# Nanobody replacements against a dTTP/UTP pyrophosphatase

Target, dTTP/UTP pyrophosphatase from a Spirochaetales bacterium: MHTSFCTICYAFATMRAMDTVVLASSSPRRQELLKQMGIPFIVCAEEIDESWDGSGDILEFACRLAKKKIDSVLTKHLVRGSRWFIGADTLVLCGKRILGKPKNREEAESFLKFLAGKSHRVITGVALYDRHTDRYDYTSETAWVRFAPLEEEEIQWYLNTGEWQGVAGGYRIQQRAACFVESLRGNYSTVMGLPIRSIYVILKRNNYPFFG

Starting nanobody, numbered sequentially along the chain: DVQLVESGGGLVQPGGSLRLSCAASGRTFSIYAYGWFRQAPGKAREFVVAIQQEIVLGDAVSLEGRFTISRDNAKNTVYLQINSLRPEDTAVYYCASSSSPFYLNLRKESTYDYWGQGTLVTVSS

Folding the sequences together gives this model.
Amino acid sequence: MHTSFCTICYAFATMRAMDTVVLASSSPRRQELLKQMGIPFIVCAEEIDESWDGSGDILEFACRLAKKKIDSVLTKHLVRGSRWFIGADTLVLCGKRILGKPKNREEAESFLKFLAGKSHRVITGVALYDRHTDRYDYTSETAWVRFAPLEEEEIQWYLNTGEWQGVAGGYRIQQRAACFVESLRGNYSTVMGLPIRSIYVILKRNNYPFFG
Amino acid sequence: DVQLVESGGGLVQPGGSLRLSCAASGRTFSIYAYGWFRQAPGKAREFVVAIQQEIVLGDAVSLEGRFTISRDNAKNTVYLQINSLRPEDTAVYYCASSSSPFYLNLRKESTYDYWGQGTLVTVSS
């Protein structure tokens, strides 16, 4: 099945009422979430040093990493004609441990065993850069996720899917790991890595032209 | 069918300039993205610069601002202006057009379904 020419032209015309955003993230999850909002965007992302120095407020740290992603794009790429840049960073915190992207299957296994039967926090920091004013604005959002107790065969089943690769905490809530979630307090989109409500609010308060 | 035809390549001295053209047909020109890629002998094809509507994305570190993309909607043509040419710019330059007008990673080859034949730029020393 193909999309008709009239359908594509109509969707394009509708979206031209909004400014195109530069999304400073290579995360497919963040791209899908921004797409769900109907916000036109292009992707431009660079890897950054995400190391934690062990001090300060974790919410501020997430926002600082989000800002660094935007700054890396501005430093390393020629980007013209765009006003708005969005960066985001997602941290998984259980107890006092920050669970980054697992290096291998063994580390992913240890993360699942550590998260099993516990509640953990997923924190997403957001930075918005307005190139016209040369100003940054920030927001952050926390979701609390409770995992069921997990049996060894459930853990091995999940590890065999490969879904643990490349994601903080070693799991993707939107896929098979949804089976492990007993409850969620907060927004699902925060866990996926781009808090839709917070993105809407930060854009609105900066006068992003949602409505033309 | 969508067709892209590059022209403007040739032999040029170091420090010189060239303007490459990419004539597009078979689609609504103004709503899609267009990118320029290049492939030096023995190397992988690499992203140079792309345009979607008013937004231009290029690799400032690799290109040092010497490459400028533009478009003329009336002529259905995309241009690549290359200034201060260096021997390492020797490559076949390809024009490409996106598969969709929306939500594009302009640096990725998989974003582009349509490719021209390429035009050779040779910078002599």

All structures and binding effects described here were computed rather than measured.

## CDR2 and the target loop around Leu78

The first mutant combined Q52H and G58L in CDR2, and predicted affinity increased. Like the glutamine before it, His52 only grazed target Ile42, while Leu58 kept glycine's backbone hydrogen bond to target Leu78. Binder Gln53 gained a hydrogen bond to target Thr20, which may have helped. Both replacements were carried forward.

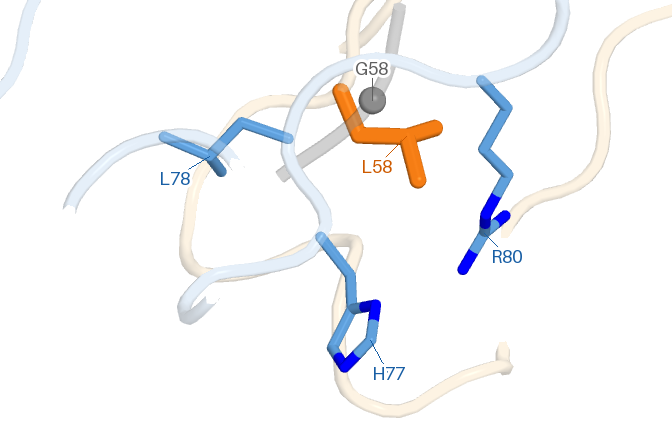
G58L near target His77, Leu78 and Arg80, with the old side chain gray, the new one orange and target residues blue. In every panel, a dashed line is a polar contact in that particular model; only those that persist from model to model count as bonds in the text.

I31F in CDR1, with Q53N, E54G and L58K in CDR2, scored far below the best design so far. Phe31 added target Ile8 to the existing Phe12 contact, but the shorter Asn53 lost the hydrogen bond to target Thr20. Gly54 remained peripheral. Lys58 preserved the backbone bond but brought positive charge near target Arg80, another possible cost.

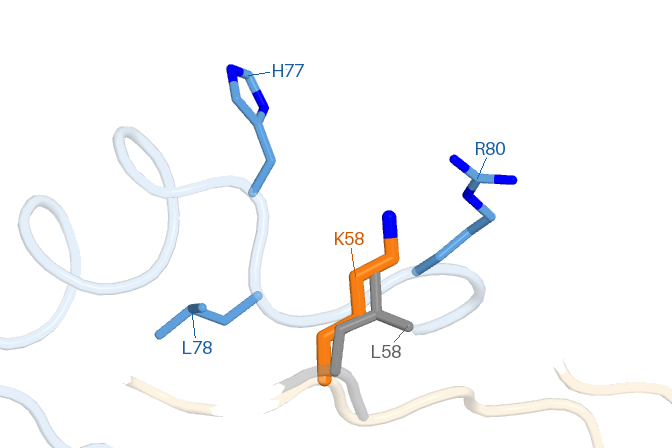
L58K beside target His77, Leu78 and Arg80.

## CDR3 and the target surface from Phe12 to Ile42

V56Q in CDR2 and F102W in CDR3 were together predicted to impair binding. Gln56 retained the backbone bond to target Arg80, and Trp102 covered target Ala11, Phe12 and Met15 as phenylalanine had. Binder Tyr103 even gained contact with target Gly38 and Ile39, so the contacts did not explain the decline.

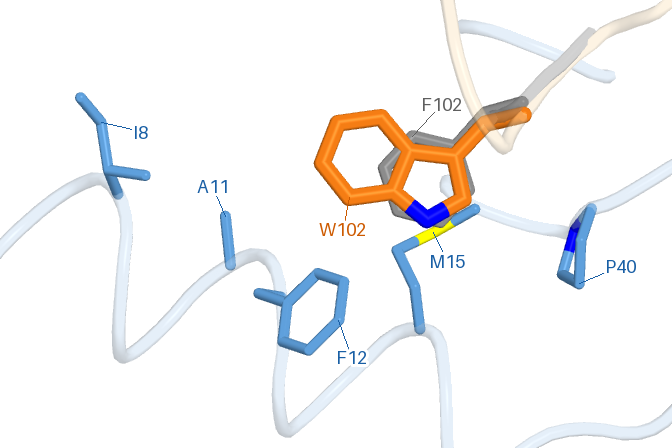
F102W among target Ile8, Ala11, Phe12, Met15 and Pro40.

With I55F in CDR2 and L106Q in CDR3, predicted affinity decreased sharply. Ile55 had rested against target Thr20 and Ser82, and Leu106 against target Ile42. The mutant could not be placed reliably on the target, leaving its contacts unknown. A bulky ring at 55 or a polar amide at 106 may have fitted poorly where aliphatic side chains had sat.

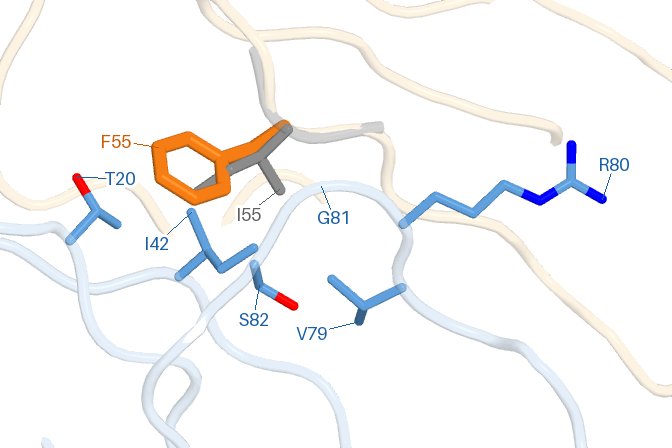
I55F with target Thr20, Ile42 and the Val79–Ser82 stretch.

A CDR3 mutant carrying P101F, F102L, L104M and L106M was predicted to bind much worse. Phe101 touched target Ala11 in place of Ile8 and Phe12. Leu102 made a backbone bond to target Phe41 but kept only Met15 from the old hydrophobic patch, and binder Tyr103 lost its own Met15 contact. Both methionines preserved their predecessors' contacts, so the rearrangement near the removed proline was a plausible, though unisolated, cause.

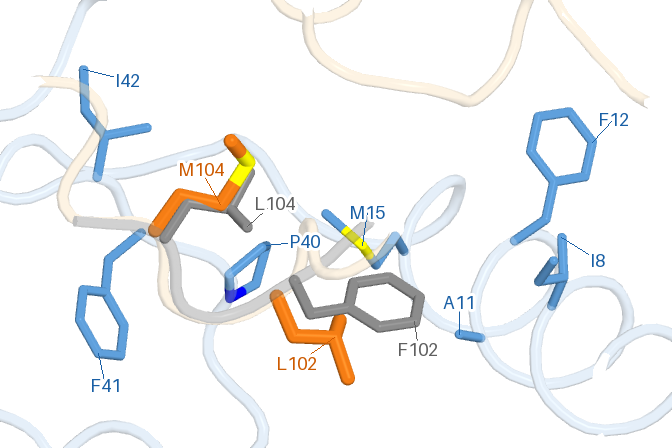
F102L and L104M with target Ala11, Phe12, Met15, Pro40, Phe41 and Ile42.

## Target Ile42 and the neighbouring CDR2 and CDR3 residues

E54D and L57I in CDR2 were predicted to improve binding. Asp54, like glutamate, only brushed target Arg80 and Gly81. Leu57 had lain against target Cys44 and Leu78, whereas Ile57 met Ile42 and Val79, and binder His52 now packed against Ile42 too. Isoleucine branches closer to the backbone, which may have suited this nonpolar surface. The pair joined the best design so far.

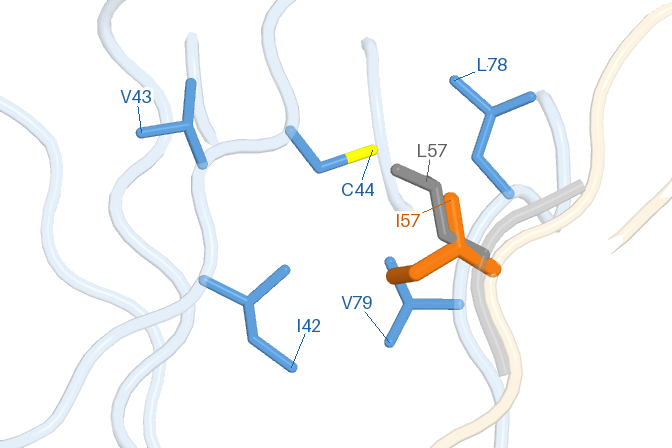
L57I with target Ile42, Val43, Cys44, Leu78 and Val79.

Predicted affinity decreased with S99T and P101L in CDR3. Neither serine nor threonine at 99 made lasting target contact. Pro101 had packed against target Ile8 and Phe12, but Leu101 merely grazed Ile8. Binder Phe102 gained target Pro40, while binder Arg107 lost its hydrogen bond to the backbone of target Ala45. Proline restricts backbone motion, so its removal may have altered the loop's shape.

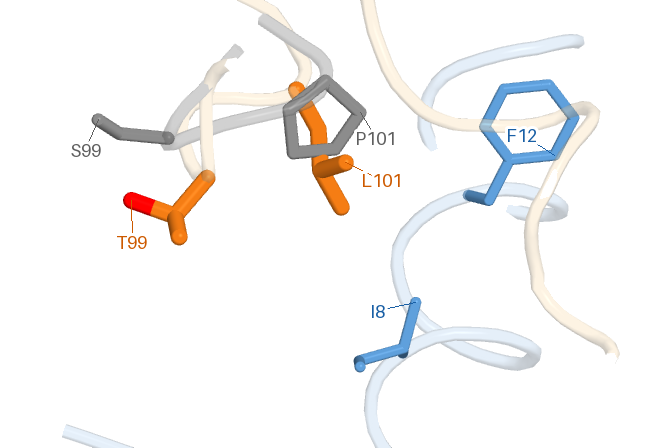
P101L and S99T near target Ile8 and Phe12.

The mutant with Q53R and D54E in CDR2 and S98P and F102T in CDR3 scored above the best design so far. Arg53 gave up the hydrogen bond to target Thr20, Glu54 stayed marginal, and position 98 still had no persistent contact. Thr102 left target Ala11, Phe12 and Met15, instead packing against Pro40 and hydrogen bonding to the Phe41 backbone. Binder Ile31, Leu63 and Tyr103 lost contact with target Phe12, Leu78 and Met15, respectively.

The small polar threonine may have suited the exposed edge of the target strand, and Pro98 may have stiffened CDR3, but neither was tested alone. All four replacements were kept.

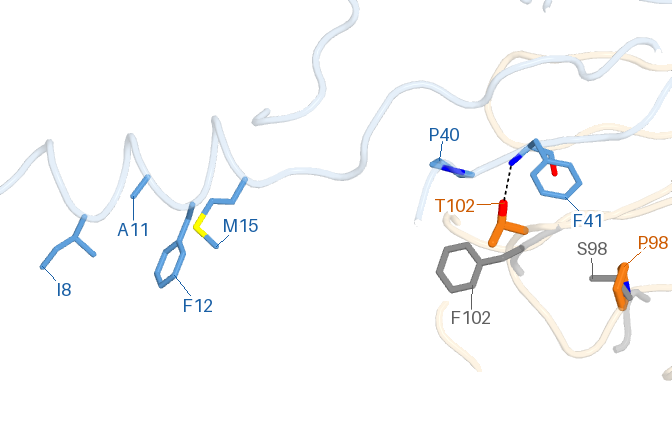
F102T and S98P with target Ala11, Phe12, Met15, Pro40 and Phe41.

Reverting CDR2 residues through H52Q and I57L was predicted to impair binding severely. Gln52 only skimmed target Ile42 and Thr20, and Leu57 moved from target Ile42 and Val79 back to Cys44. Binder Pro101 picked up target Phe12, but binder Arg53 approached the like-charged target Arg16, and binder Arg107 lost its bond to target Ala45. The result again suggested that packing around Ile42 mattered.

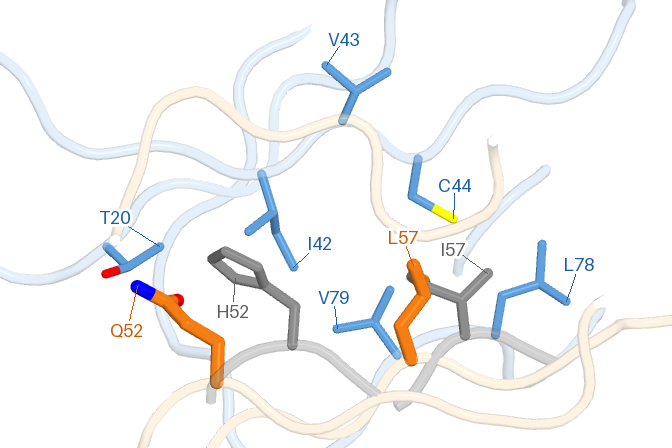
I57L and H52Q with target Thr20, Ile42, Cys44, Leu78 and Val79.

## Backbone pairing with the target loop and strand

R53W and L58R, both in CDR2, scored below the best design so far. Trp53 made only glancing contact with target Arg16 and Thr20, where arginine had made no steady contact. Arg58 kept the backbone bond to target Leu78 but traded leucine's packing on that residue for packing and a hydrogen bond at target His77. It also sat close to target Arg80. As with Lys58, charge repulsion may have contributed, despite a new salt bridge from binder Glu54 to target Arg16.

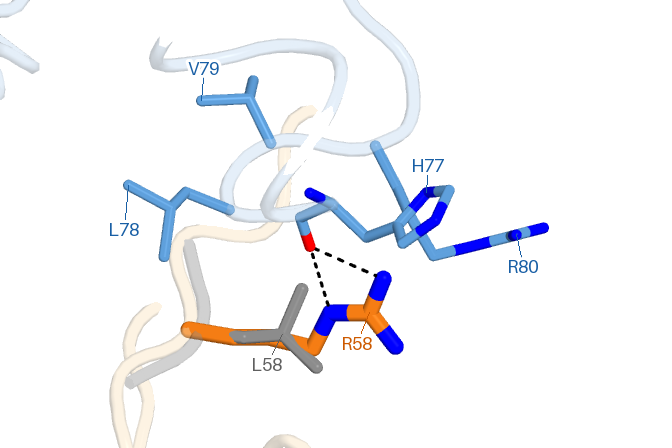
L58R beside target His77, Leu78, Val79 and Arg80.

For L58F in CDR2 with L104R in CDR3, predicted affinity decreased greatly, and no dependable binding arrangement emerged. Leu58 had packed against target Leu78 and Arg80, while Leu104 had formed backbone bonds with target Phe41 and Val43. Both positions lay where the backbones paired, so a rigid ring or a long charged side chain may have been hard to accommodate.

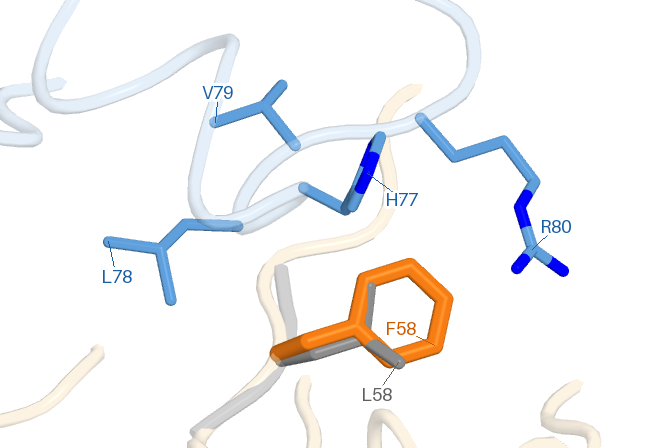
L58F with target His77, Leu78, Val79 and Arg80.

V56L in CDR2 plus L104F in CDR3 was predicted to bind far worse. Leu56 maintained the backbone bond to target Arg80. Phe104 gained packing on target Ile42 and held the bond to Val43, but lost the one to Phe41, while binder Tyr103 picked up target Pro40. The added packing apparently did not compensate for disturbed strand pairing, although Leu56 could also have been responsible.

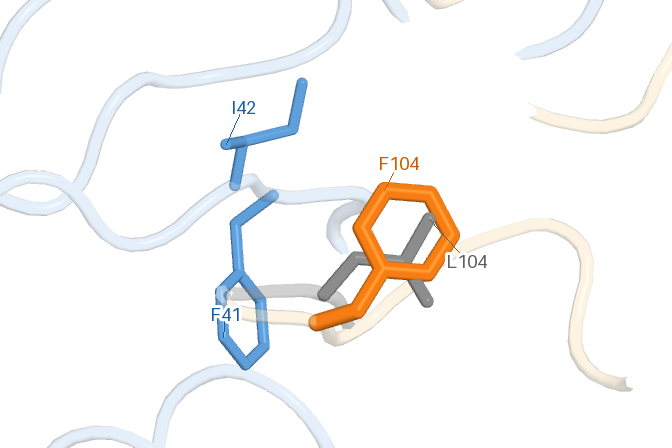
L104F next to target Phe41 and Ile42.

## Side chains near target Thr20, Lys35 and Glu46

E54W in CDR2, together with Y103S, L106R and R107L in CDR3, scored far below the best design so far. The complex could not be modelled with confidence. Glu54 had been peripheral, but Tyr103 had packed against target Lys35 and Phe41, Leu106 had covered target Ile42, and Arg107 had formed a salt bridge with target Glu46. Shrinking the aromatic residue, putting charge at a nonpolar contact and removing the salt bridge could each have been costly.

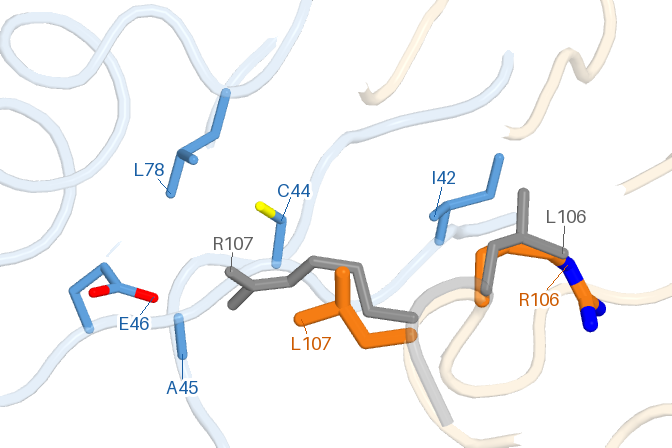
R107L and L106R, overlaid on the earlier design's pose, with target Ile42, Cys44, Ala45, Glu46 and Leu78.

The CDR2 pair R53F and I55Q brought a large decrease in predicted affinity. Phe53 reached target Met15, which arginine had not, and binder Ile31 regained target Phe12. Gln55 kept isoleucine's contacts with target Thr20, Ile42 and Ser82 and added a hydrogen bond to Ser82. These gains did not account for the outcome, though burying a polar amide beside Ile42 may have carried a penalty.

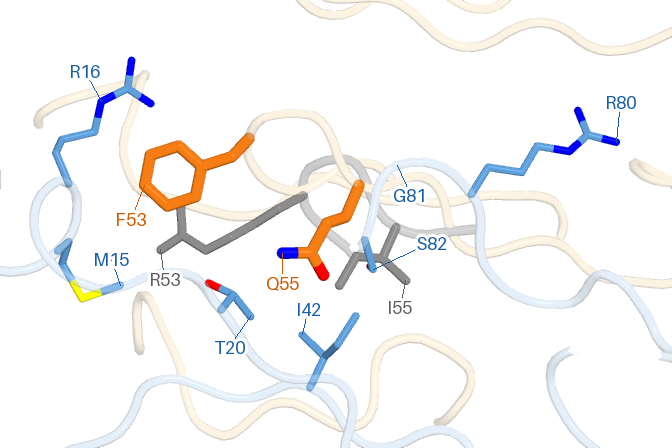
I55Q and R53F with target Met15, Arg16, Thr20, Ile42 and Ser82.

Y103L and N105H in CDR3 were predicted to impair binding greatly. His105 touched target Val43 as asparagine had. Leu103 still packed against target Lys35 and Phe41, but its backbone bond to Phe41 disappeared, as did the bond from binder Thr102. Tyrosine's ring may have helped hold this segment against the strand.

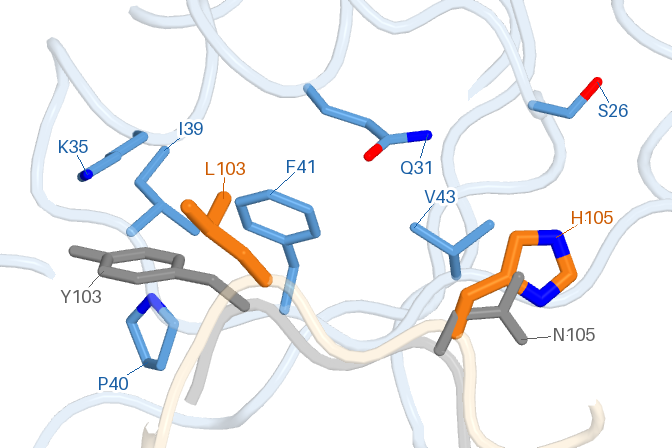
Y103L and N105H with target Lys35, Pro40, Phe41 and Val43.

## The whole interface

The best design overall carried Q52H, Q53R, L57I, G58L, S98P and F102T, with position 54 back at its original glutamate. It scored far above the starting nanobody, and its interface was modelled with confidence.

Final sequence: DVQLVESGGGLVQPGGSLRLSCAASGRTFSIYAYGWFRQAPGKAREFVVAIHREIVILDAVSLEGRFTISRDNAKNTVYLQINSLRPEDTAVYYCASPSSPTYLNLRKESTYDYWGQGTLVTVSS

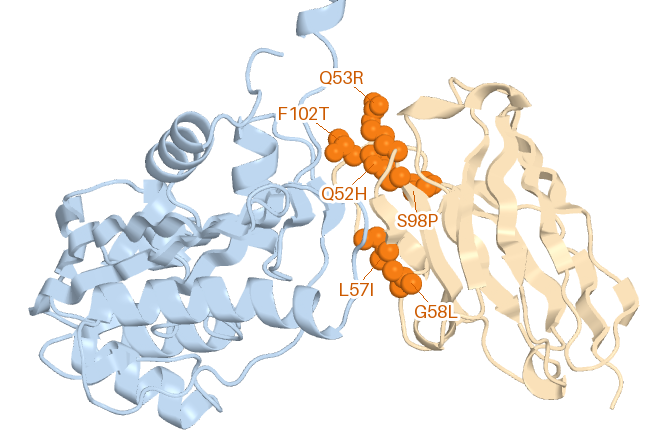
The final complex, with the target pale blue, the binder pale orange and side chains that differ from the start as orange spheres.

The predictions favored backbone pairing at two sites: binder Val56 and Leu58 with target Arg80 and Leu78, and binder Tyr103 and Leu104 with the target's Phe41–Val43 strand. Between these sites, they favored covering target Ile42 with His52 and the aliphatic Ile55, Ile57 and Leu106. The preferred CDR3 also had a small polar residue at 102, an aromatic ring at 103 against target Lys35 and Phe41, and a positive residue at 107 for target Glu46.

Because every mutant combined replacements, preferences at single positions remained inferences. The predictions argued against positive charge at 58 near target Arg80, aromatic rings at 55, 58 or 104, polar side chains at 55 or 106, and loss of Pro101 or Tyr103. Overall, they favored intact backbone bonds and close aliphatic packing around target Ile42 over extra contact with the target's Phe12 and Met15 patch.